User: The target is MazF, a toxin from the Patescibacteria group: MFYKIILIDFAFAESNNSKLRPALTLTKPSKQFGDLIVAAITSNILRKPQPGDVRIEKDDQDFVKTGLKTSSIIRLNKLVTIHVSRVKNELGVLPQKYHMNIHKGIKAVLSLS
The starting nanobody is: EVQLVESGGGLVQPGGSLRLSCAASGFTVSTYRMAWFRQAPGKEREGVSGIVISLEYTYYADSVKGRFTISSDNAKNTVYLQMNSLRPEDTAVYYCARFGLDGGVIGLFGGFEYWGKGTLVTVSS

In silico complex, binder last:
Amino acid sequence: MFYKIILIDFAFAESNNSKLRPALTLTKPSKQFGDLIVAAITSNILRKPQPGDVRIEKDDQDFVKTGLKTSSIIRLNKLVTIHVSRVKNELGVLPQKYHMNIHKGIKAVLSLS
Amino acid sequence: EVQLVESGGGLVQPGGSLRLSCAASGFTVSTYRMAWFRQAPGKEREGVSGIVISLEYTYYADSVKGRFTISSDNAKNTVYLQMNSLRPEDTAVYYCARFGLDGGVIGLFGGFEYWGKGTLVTVSS
């Protein structure tokens, strides 16, 4: 799985409301069309838990590898397809310890066995 | 501070090749979208090729596709443009750029904020 943490522009359709957000890449961009699937990341750790939430704690020893500023939640029930032109830069990578949680969360959210 | 220094330009005959280098300092190229632009005399600057190193994605202007290849050497913090099958219309000053603006700029060649001083490529018989 291709798990990078990137900054992307989600508010592209609204000209005055550009908003950069972290996201987890789930695919590489397609070579033909340049699109990729990402999962939203939020720093709102007090939100109501949802199926597919994967929490990343800032005091984890590998947290610095993420490039995130604070504890965050990867929202696997919030997947979007974006064009690579919406990618500003890479923040970091998802530490290996979370990879199984991502696999399990995607299966749960998509009702896979 | 962000700096971009291009090199490798020069005079070459049609059909020839050149390799341009862009040495970056003040940031890590592998974490940003990087691109090459060019400007011929009396013309507007145009995008040539871009790379999103972290996502292993490259893209090209139609006029150079199949002839030019963008690449990077992350250990040297450097981006390259290999230019093959050069034509007189490729004559221009070539600039290396790093993406830096917010998402208010549309397209693969919009939003580049940091620029080098350029390197001249002349394709002539």
How does it sit?

Advisor: Numbering runs sequentially along each chain. In CDR1, Thr31 and Tyr32 meet target Glu90 and Asn89, while Arg33 hydrogen-bonds to target Ser85. In CDR2, Leu55 and Tyr57 both rest against target Pro29, and Glu56 forms a salt bridge with target Lys28. CDR3 sets Phe99 against target Lys88, and Leu108 against target His83 and Ser85. However plausible, all structures and binding effects here are computed, not measured.

User: Rate asparagine in place of Thr31, leucine in place of Tyr57 and glutamate in place of Phe99: helps, hurts, or neutral?

Advisor: Hurts badly, by prediction. No reliable pose emerges. Losing the rings against target Pro29, Val84 and Lys88 may matter, but the swaps cannot be separated.

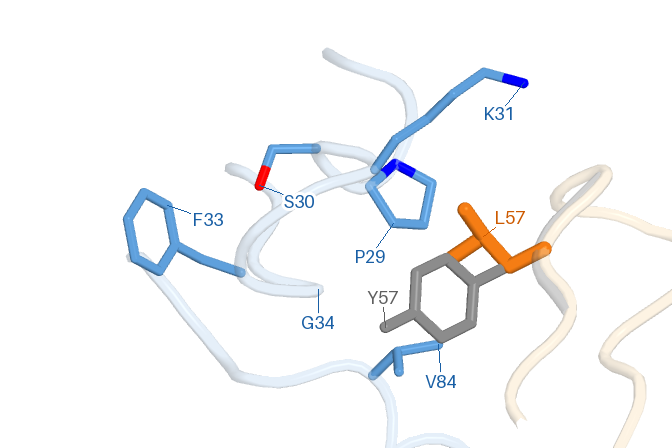
Leucine (orange) in place of Tyr57 (gray), overlaid on the earlier pose near target Pro29, Gly34 and Val84 (blue). Each close-up shows one of several predicted models, with close polar atoms joined by dashes; the text follows the consensus of the predictions, so the two can differ.

User: Is methionine in place of Tyr32, with tryptophan in place of Leu55 and methionine in place of Tyr57, positive, negative, or null for affinity?

Advisor: Strongly negative, the prediction says. The candidate cannot be placed with confidence. Both side chains covering target Pro29 change, perhaps spoiling a close hydrophobic fit.

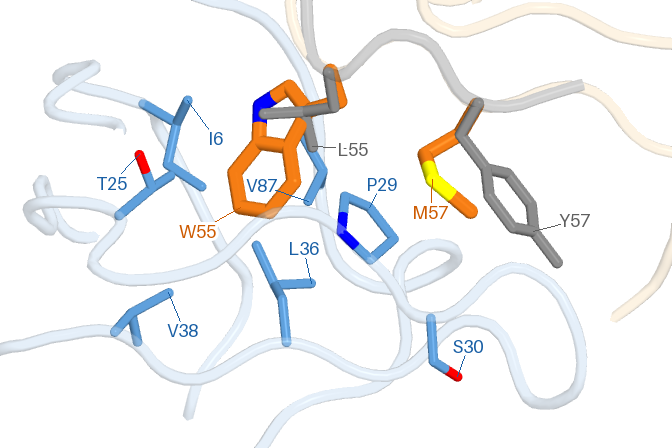
Tryptophan in place of Leu55 and methionine in place of Tyr57, overlaid on the earlier pose near target Pro29 and Val87.

User: Up, down, or flat: binding with arginine in place of Tyr57?

Advisor: Far down, as modelled. Tyrosine lies against target Pro29, Gly34 and Val84, whereas arginine yields no dependable pose. This largely nonpolar patch probably suits a ring better than a flexible, charged chain.

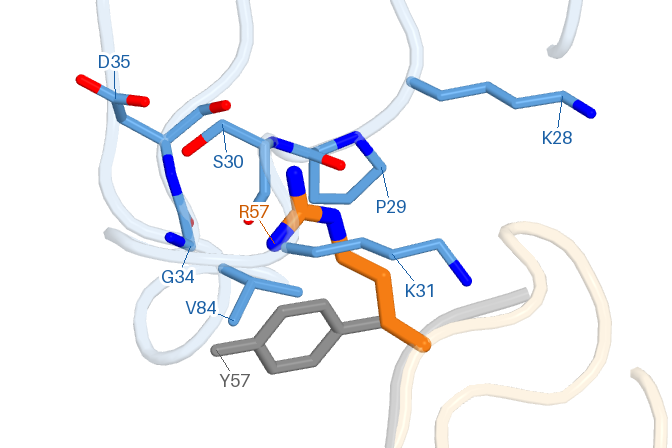
Arginine in place of Tyr57, overlaid on the earlier pose near target Pro29, Gly34 and Val84.

User: Do threonine in place of Tyr32, tyrosine in place of Arg33 and leucine in place of Phe99 improve binding?

Advisor: No, a large predicted regression. The original residues touch target Asn89, Ser85 and Lys88, and the new arrangement is uncertain. Losing arginine's hydrogen bond to the target backbone may contribute.

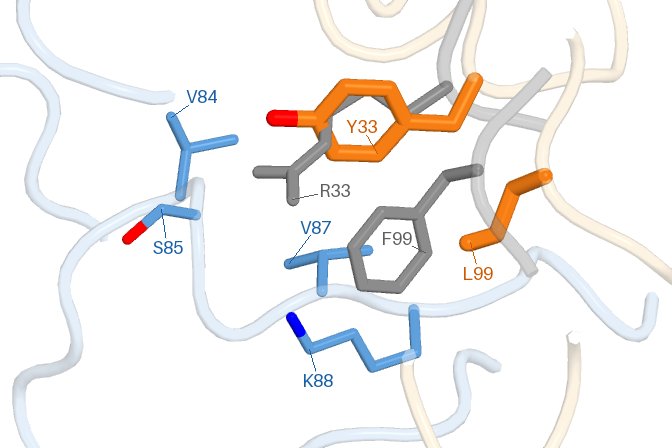
Tyrosine in place of Arg33 and leucine in place of Phe99, near target Ser85 and Lys88.

User: Would you keep or drop alanine in place of Thr31 with tryptophan in place of Tyr32?

Advisor: Either way; predicted binding hardly shifts, so the start remains the current lead. Alanine loses threonine's packing against target Glu90 but keeps their backbone-to-backbone hydrogen bond. Tryptophan meets target Asn89, as tyrosine does.

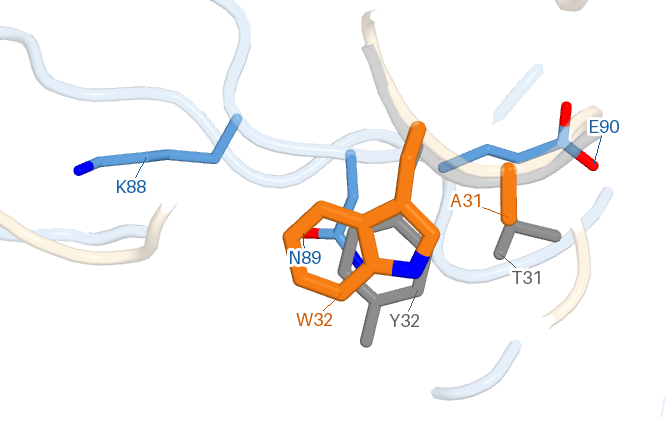
Alanine in place of Thr31 and tryptophan in place of Tyr32, near target Asn89 and Glu90.

User: Suppose phenylalanine goes in place of Leu108. What happens to binding?

Advisor: It is expected to weaken. Leucine nestles against target His83 and Ser85, and phenylalanine leaves the pose unsettled, possibly because its rigid ring fits less easily.

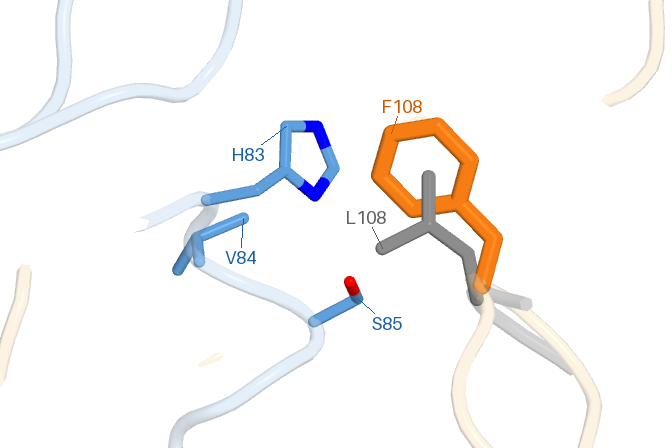
Phenylalanine in place of Leu108, near target His83 and Ser85.

User: Rate alanine in place of Thr31 with asparagine in place of Phe99: helps, hurts, or neutral?

Advisor: Helps greatly, by prediction, and this becomes the current lead. Ala31 keeps its backbone bond, while Asn99 trades packing against target Lys88 for a hydrogen bond to its backbone. Binder Leu101 gains contact with target Asn89, and the backbones of binder Asp102 and Gly104 bond to target Lys88 and Asp9. CDR3 seems to settle closer, though neither swap is tested alone.

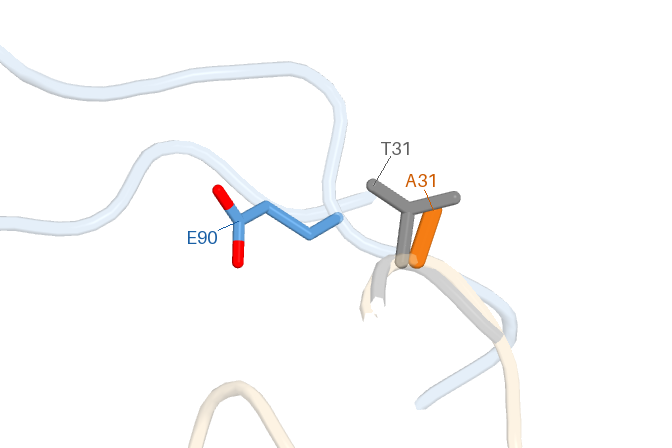
Alanine in place of Thr31, near target Glu90.

User: Rate tryptophan in place of Asn99 with histidine in place of Leu101 as positive, negative, or null.

Advisor: Sharply negative for computed affinity. No convincing pose remains. Tryptophan may crowd the site where asparagine bonds to target Lys88, and polar histidine may not reproduce leucine's packing against target Lys88 and Asn89.

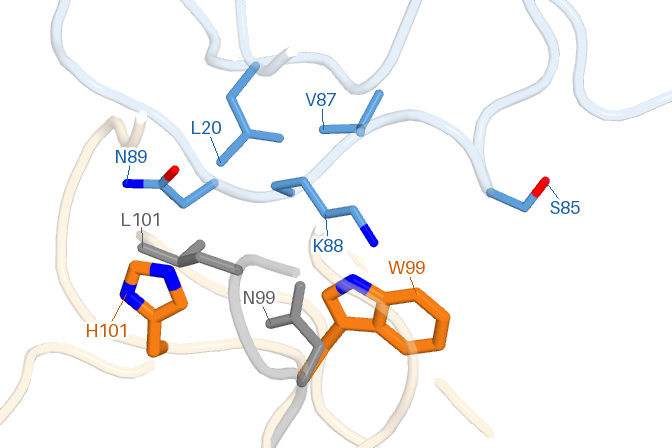
Tryptophan in place of Asn99 and histidine in place of Leu101, overlaid on the earlier pose near target Lys88 and Asn89.

User: Up, down, or flat with proline in place of Asp102?

Advisor: Up, as predicted, making this the current lead. Aspartate's backbone bond to target Lys88 gives way to packing against target Asp9, Leu20, Arg86 and Lys88. Proline's compact ring plausibly fills that space and steadies the loop. Binder Tyr57 also gains target Lys31, while Leu55 and Leu101 lose target Val87 and Asn89.

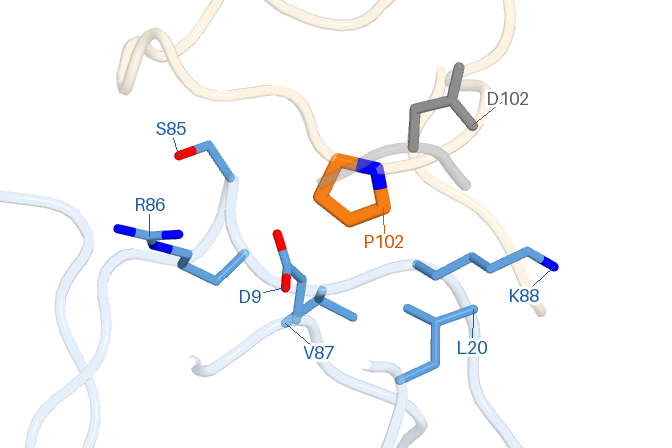
Proline in place of Asp102, with the old binder overlaid on the new pose, near target Asp9, Leu20, Arg86 and Lys88.

User: Do phenylalanine in place of Tyr32, lysine in place of Tyr57 and glutamate in place of Pro102 make an improvement?

Advisor: No, a steep regression in modelled binding. The candidate has no trustworthy pose. Removing Tyr57, with its packing and its bond to target Gly34's backbone, is a plausible cause, echoing the arginine swap.

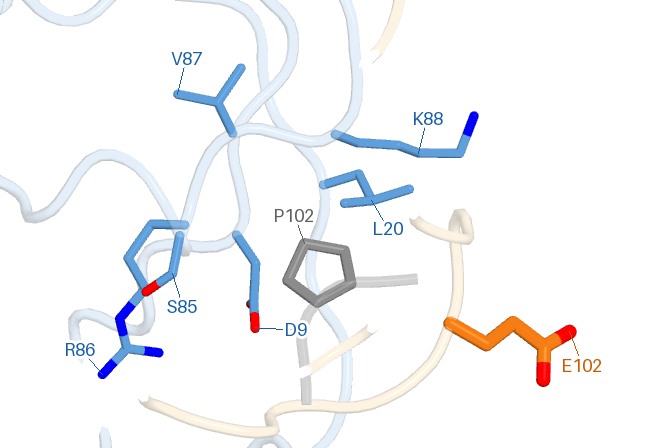
Glutamate in place of Pro102, overlaid on the earlier pose near target Asp9, Arg86 and Lys88.

User: Keep or drop lysine in place of Ala31, tyrosine in place of Leu55 and lysine in place of Pro102?

Advisor: Drop them; predicted binding suffers heavily. The new contacts are uncertain. Tyrosine may be too bulky for leucine's spot against target Phe2 and Pro29, and Lys102 may repel target Arg86 and Lys88.

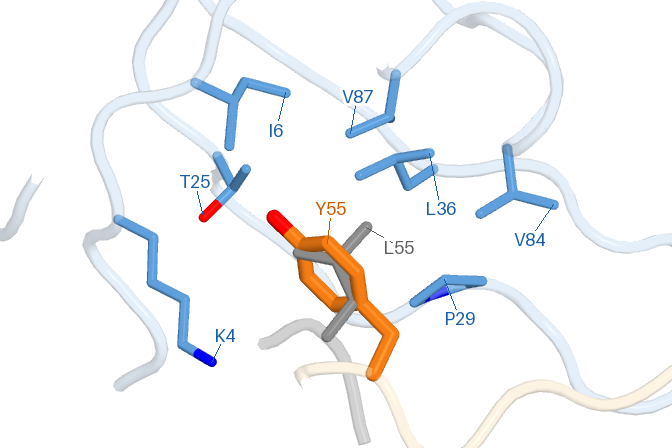
Tyrosine in place of Leu55, near target Pro29 and Val87.

User: Suppose leucine goes in place of Ser54 and tyrosine in place of Gly107. What happens?

Advisor: Binding is expected to weaken greatly. Serine sits against target Lys4 and Glu90, and glycine grazes target Ser85. Their replacements give no clear pose, suggesting too little room at one or both sites.

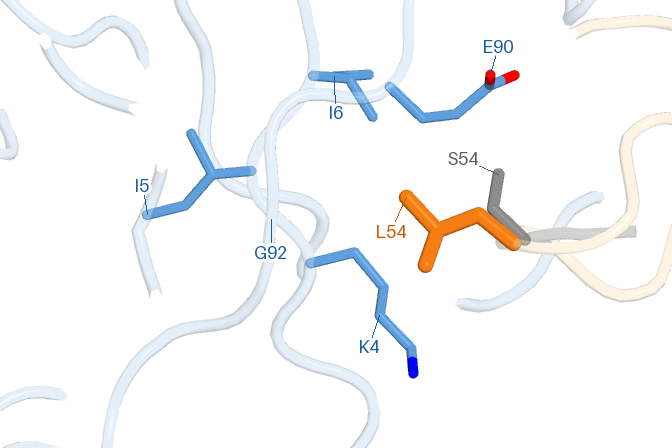
Leucine in place of Ser54, near target Lys4 and Glu90.

User: Rate glycine in place of Val105: helps, hurts, or neutral?

Advisor: Hurts severely, by prediction. Neither residue holds a steady target contact. Yet binder Pro102 loses target Asp9 and Arg86, and binder Arg33 loses a bond to target Val87, although binder Leu55 regains that valine. Glycine may make the loop too flexible.

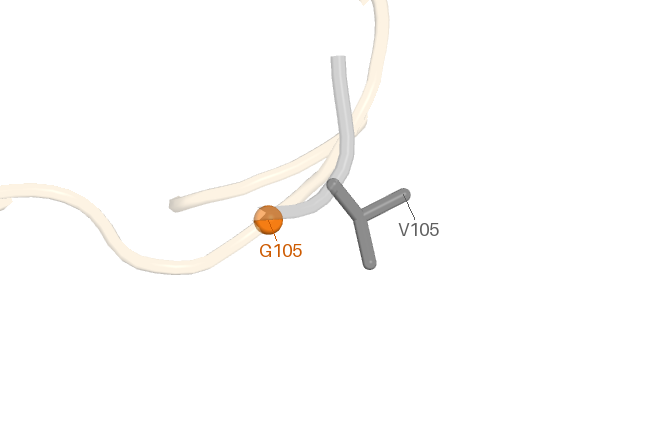
Glycine in place of Val105, with the old binder overlaid on the new pose.

User: Positive, negative, or null: phenylalanine in place of Ser30, tryptophan in place of Tyr32 and glutamate in place of Pro102?

Advisor: Positive for predicted affinity, and this becomes the current lead. Phe30 brushes target Lys4 as well as Glu90, Trp32 stays against target Asn89, and Glu102 exchanges proline's packing for a backbone bond to target Lys88. Binder Ser54 gains a hydrogen bond to target Glu90 and Leu55 regains target Val87, while Tyr57 loses target Lys31. No single swap can take the credit.

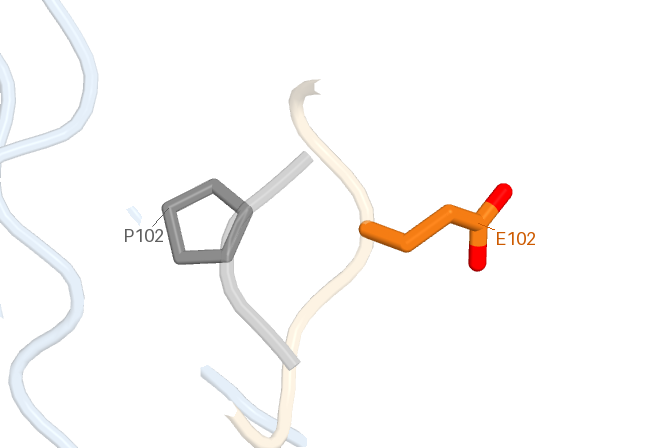
Glutamate in place of Pro102, with the old binder overlaid on the new pose.

User: Up, down, or flat with phenylalanine in place of Trp32?

Advisor: Down, as computed. Both rings lie against target Asn89, so the contacts do not explain the difference.

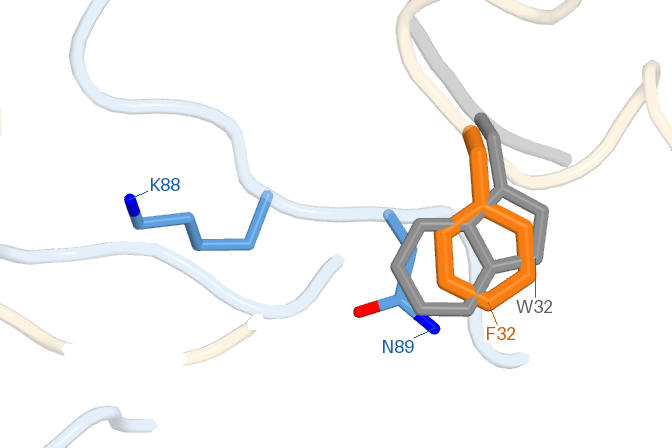
Phenylalanine in place of Trp32, near target Lys88 and Asn89.

User: Is arginine in place of Gly107 an improvement?

Advisor: No; predicted binding is about the same, and the current lead stands. Either residue only skims target Ser85. Binder Val105 and Ile106 gain backbone bonds to target Lys88 and Ser85, perhaps offset by binder Arg33 losing contacts with target Ser85 and Val87.

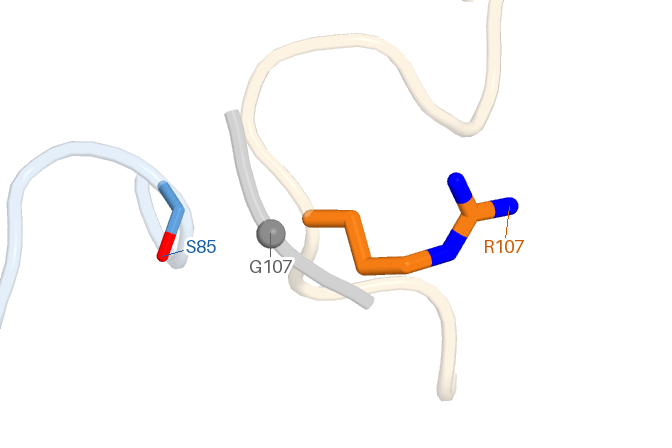
Arginine in place of Gly107, near target Ser85.

User: Which design is best overall?

Advisor: The one carrying Phe30, Ala31, Trp32, Asn99 and Glu102, which has a confidently modelled interface and is predicted to bind far better than the start: EVQLVESGGGLVQPGGSLRLSCAASGFTVFAWRMAWFRQAPGKEREGVSGIVISLEYTYYADSVKGRFTISSDNAKNTVYLQMNSLRPEDTAVYYCARNGLEGGVIGLFGGFEYWGKGTLVTVSS

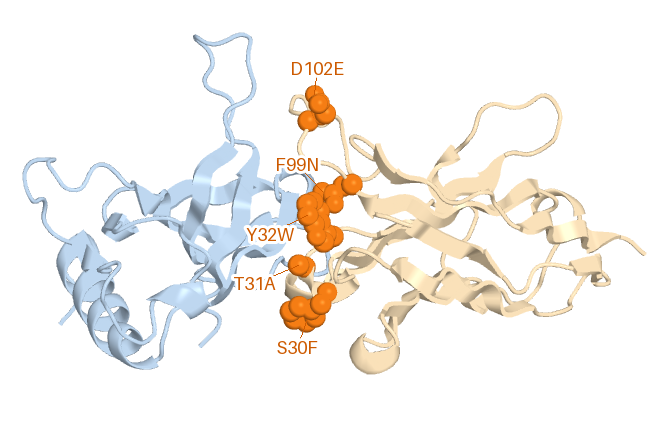
The final complex, with the target pale blue, the binder pale orange and side chains that differ from the start as orange spheres.

User: What does this target want from a binder?

Advisor: The predictions favor hydrogen bonds along the target strand from Lys88 to Glu90. The binder supplies them through a small polar side chain at 99, serine at 54 and its backbone at 31 and 102, with tryptophan preferred over phenylalanine at 32. Either proline or glutamate can serve at 102, depending on the accompanying swaps.

They also favor keeping hydrophobic Leu55 and aromatic Tyr57 over target Pro29, Arg33 bonding to the target backbone around Ser85, and Leu108 beside target His83. Binder Glu56 pairs with target Lys28 but is untested.

Avoid positive charge at binder position 57, phenylalanine at 108 and glycine at 105. Extra bulk at 54, 55 or 99 also looks unfavorable, though that evidence comes only from combined swaps.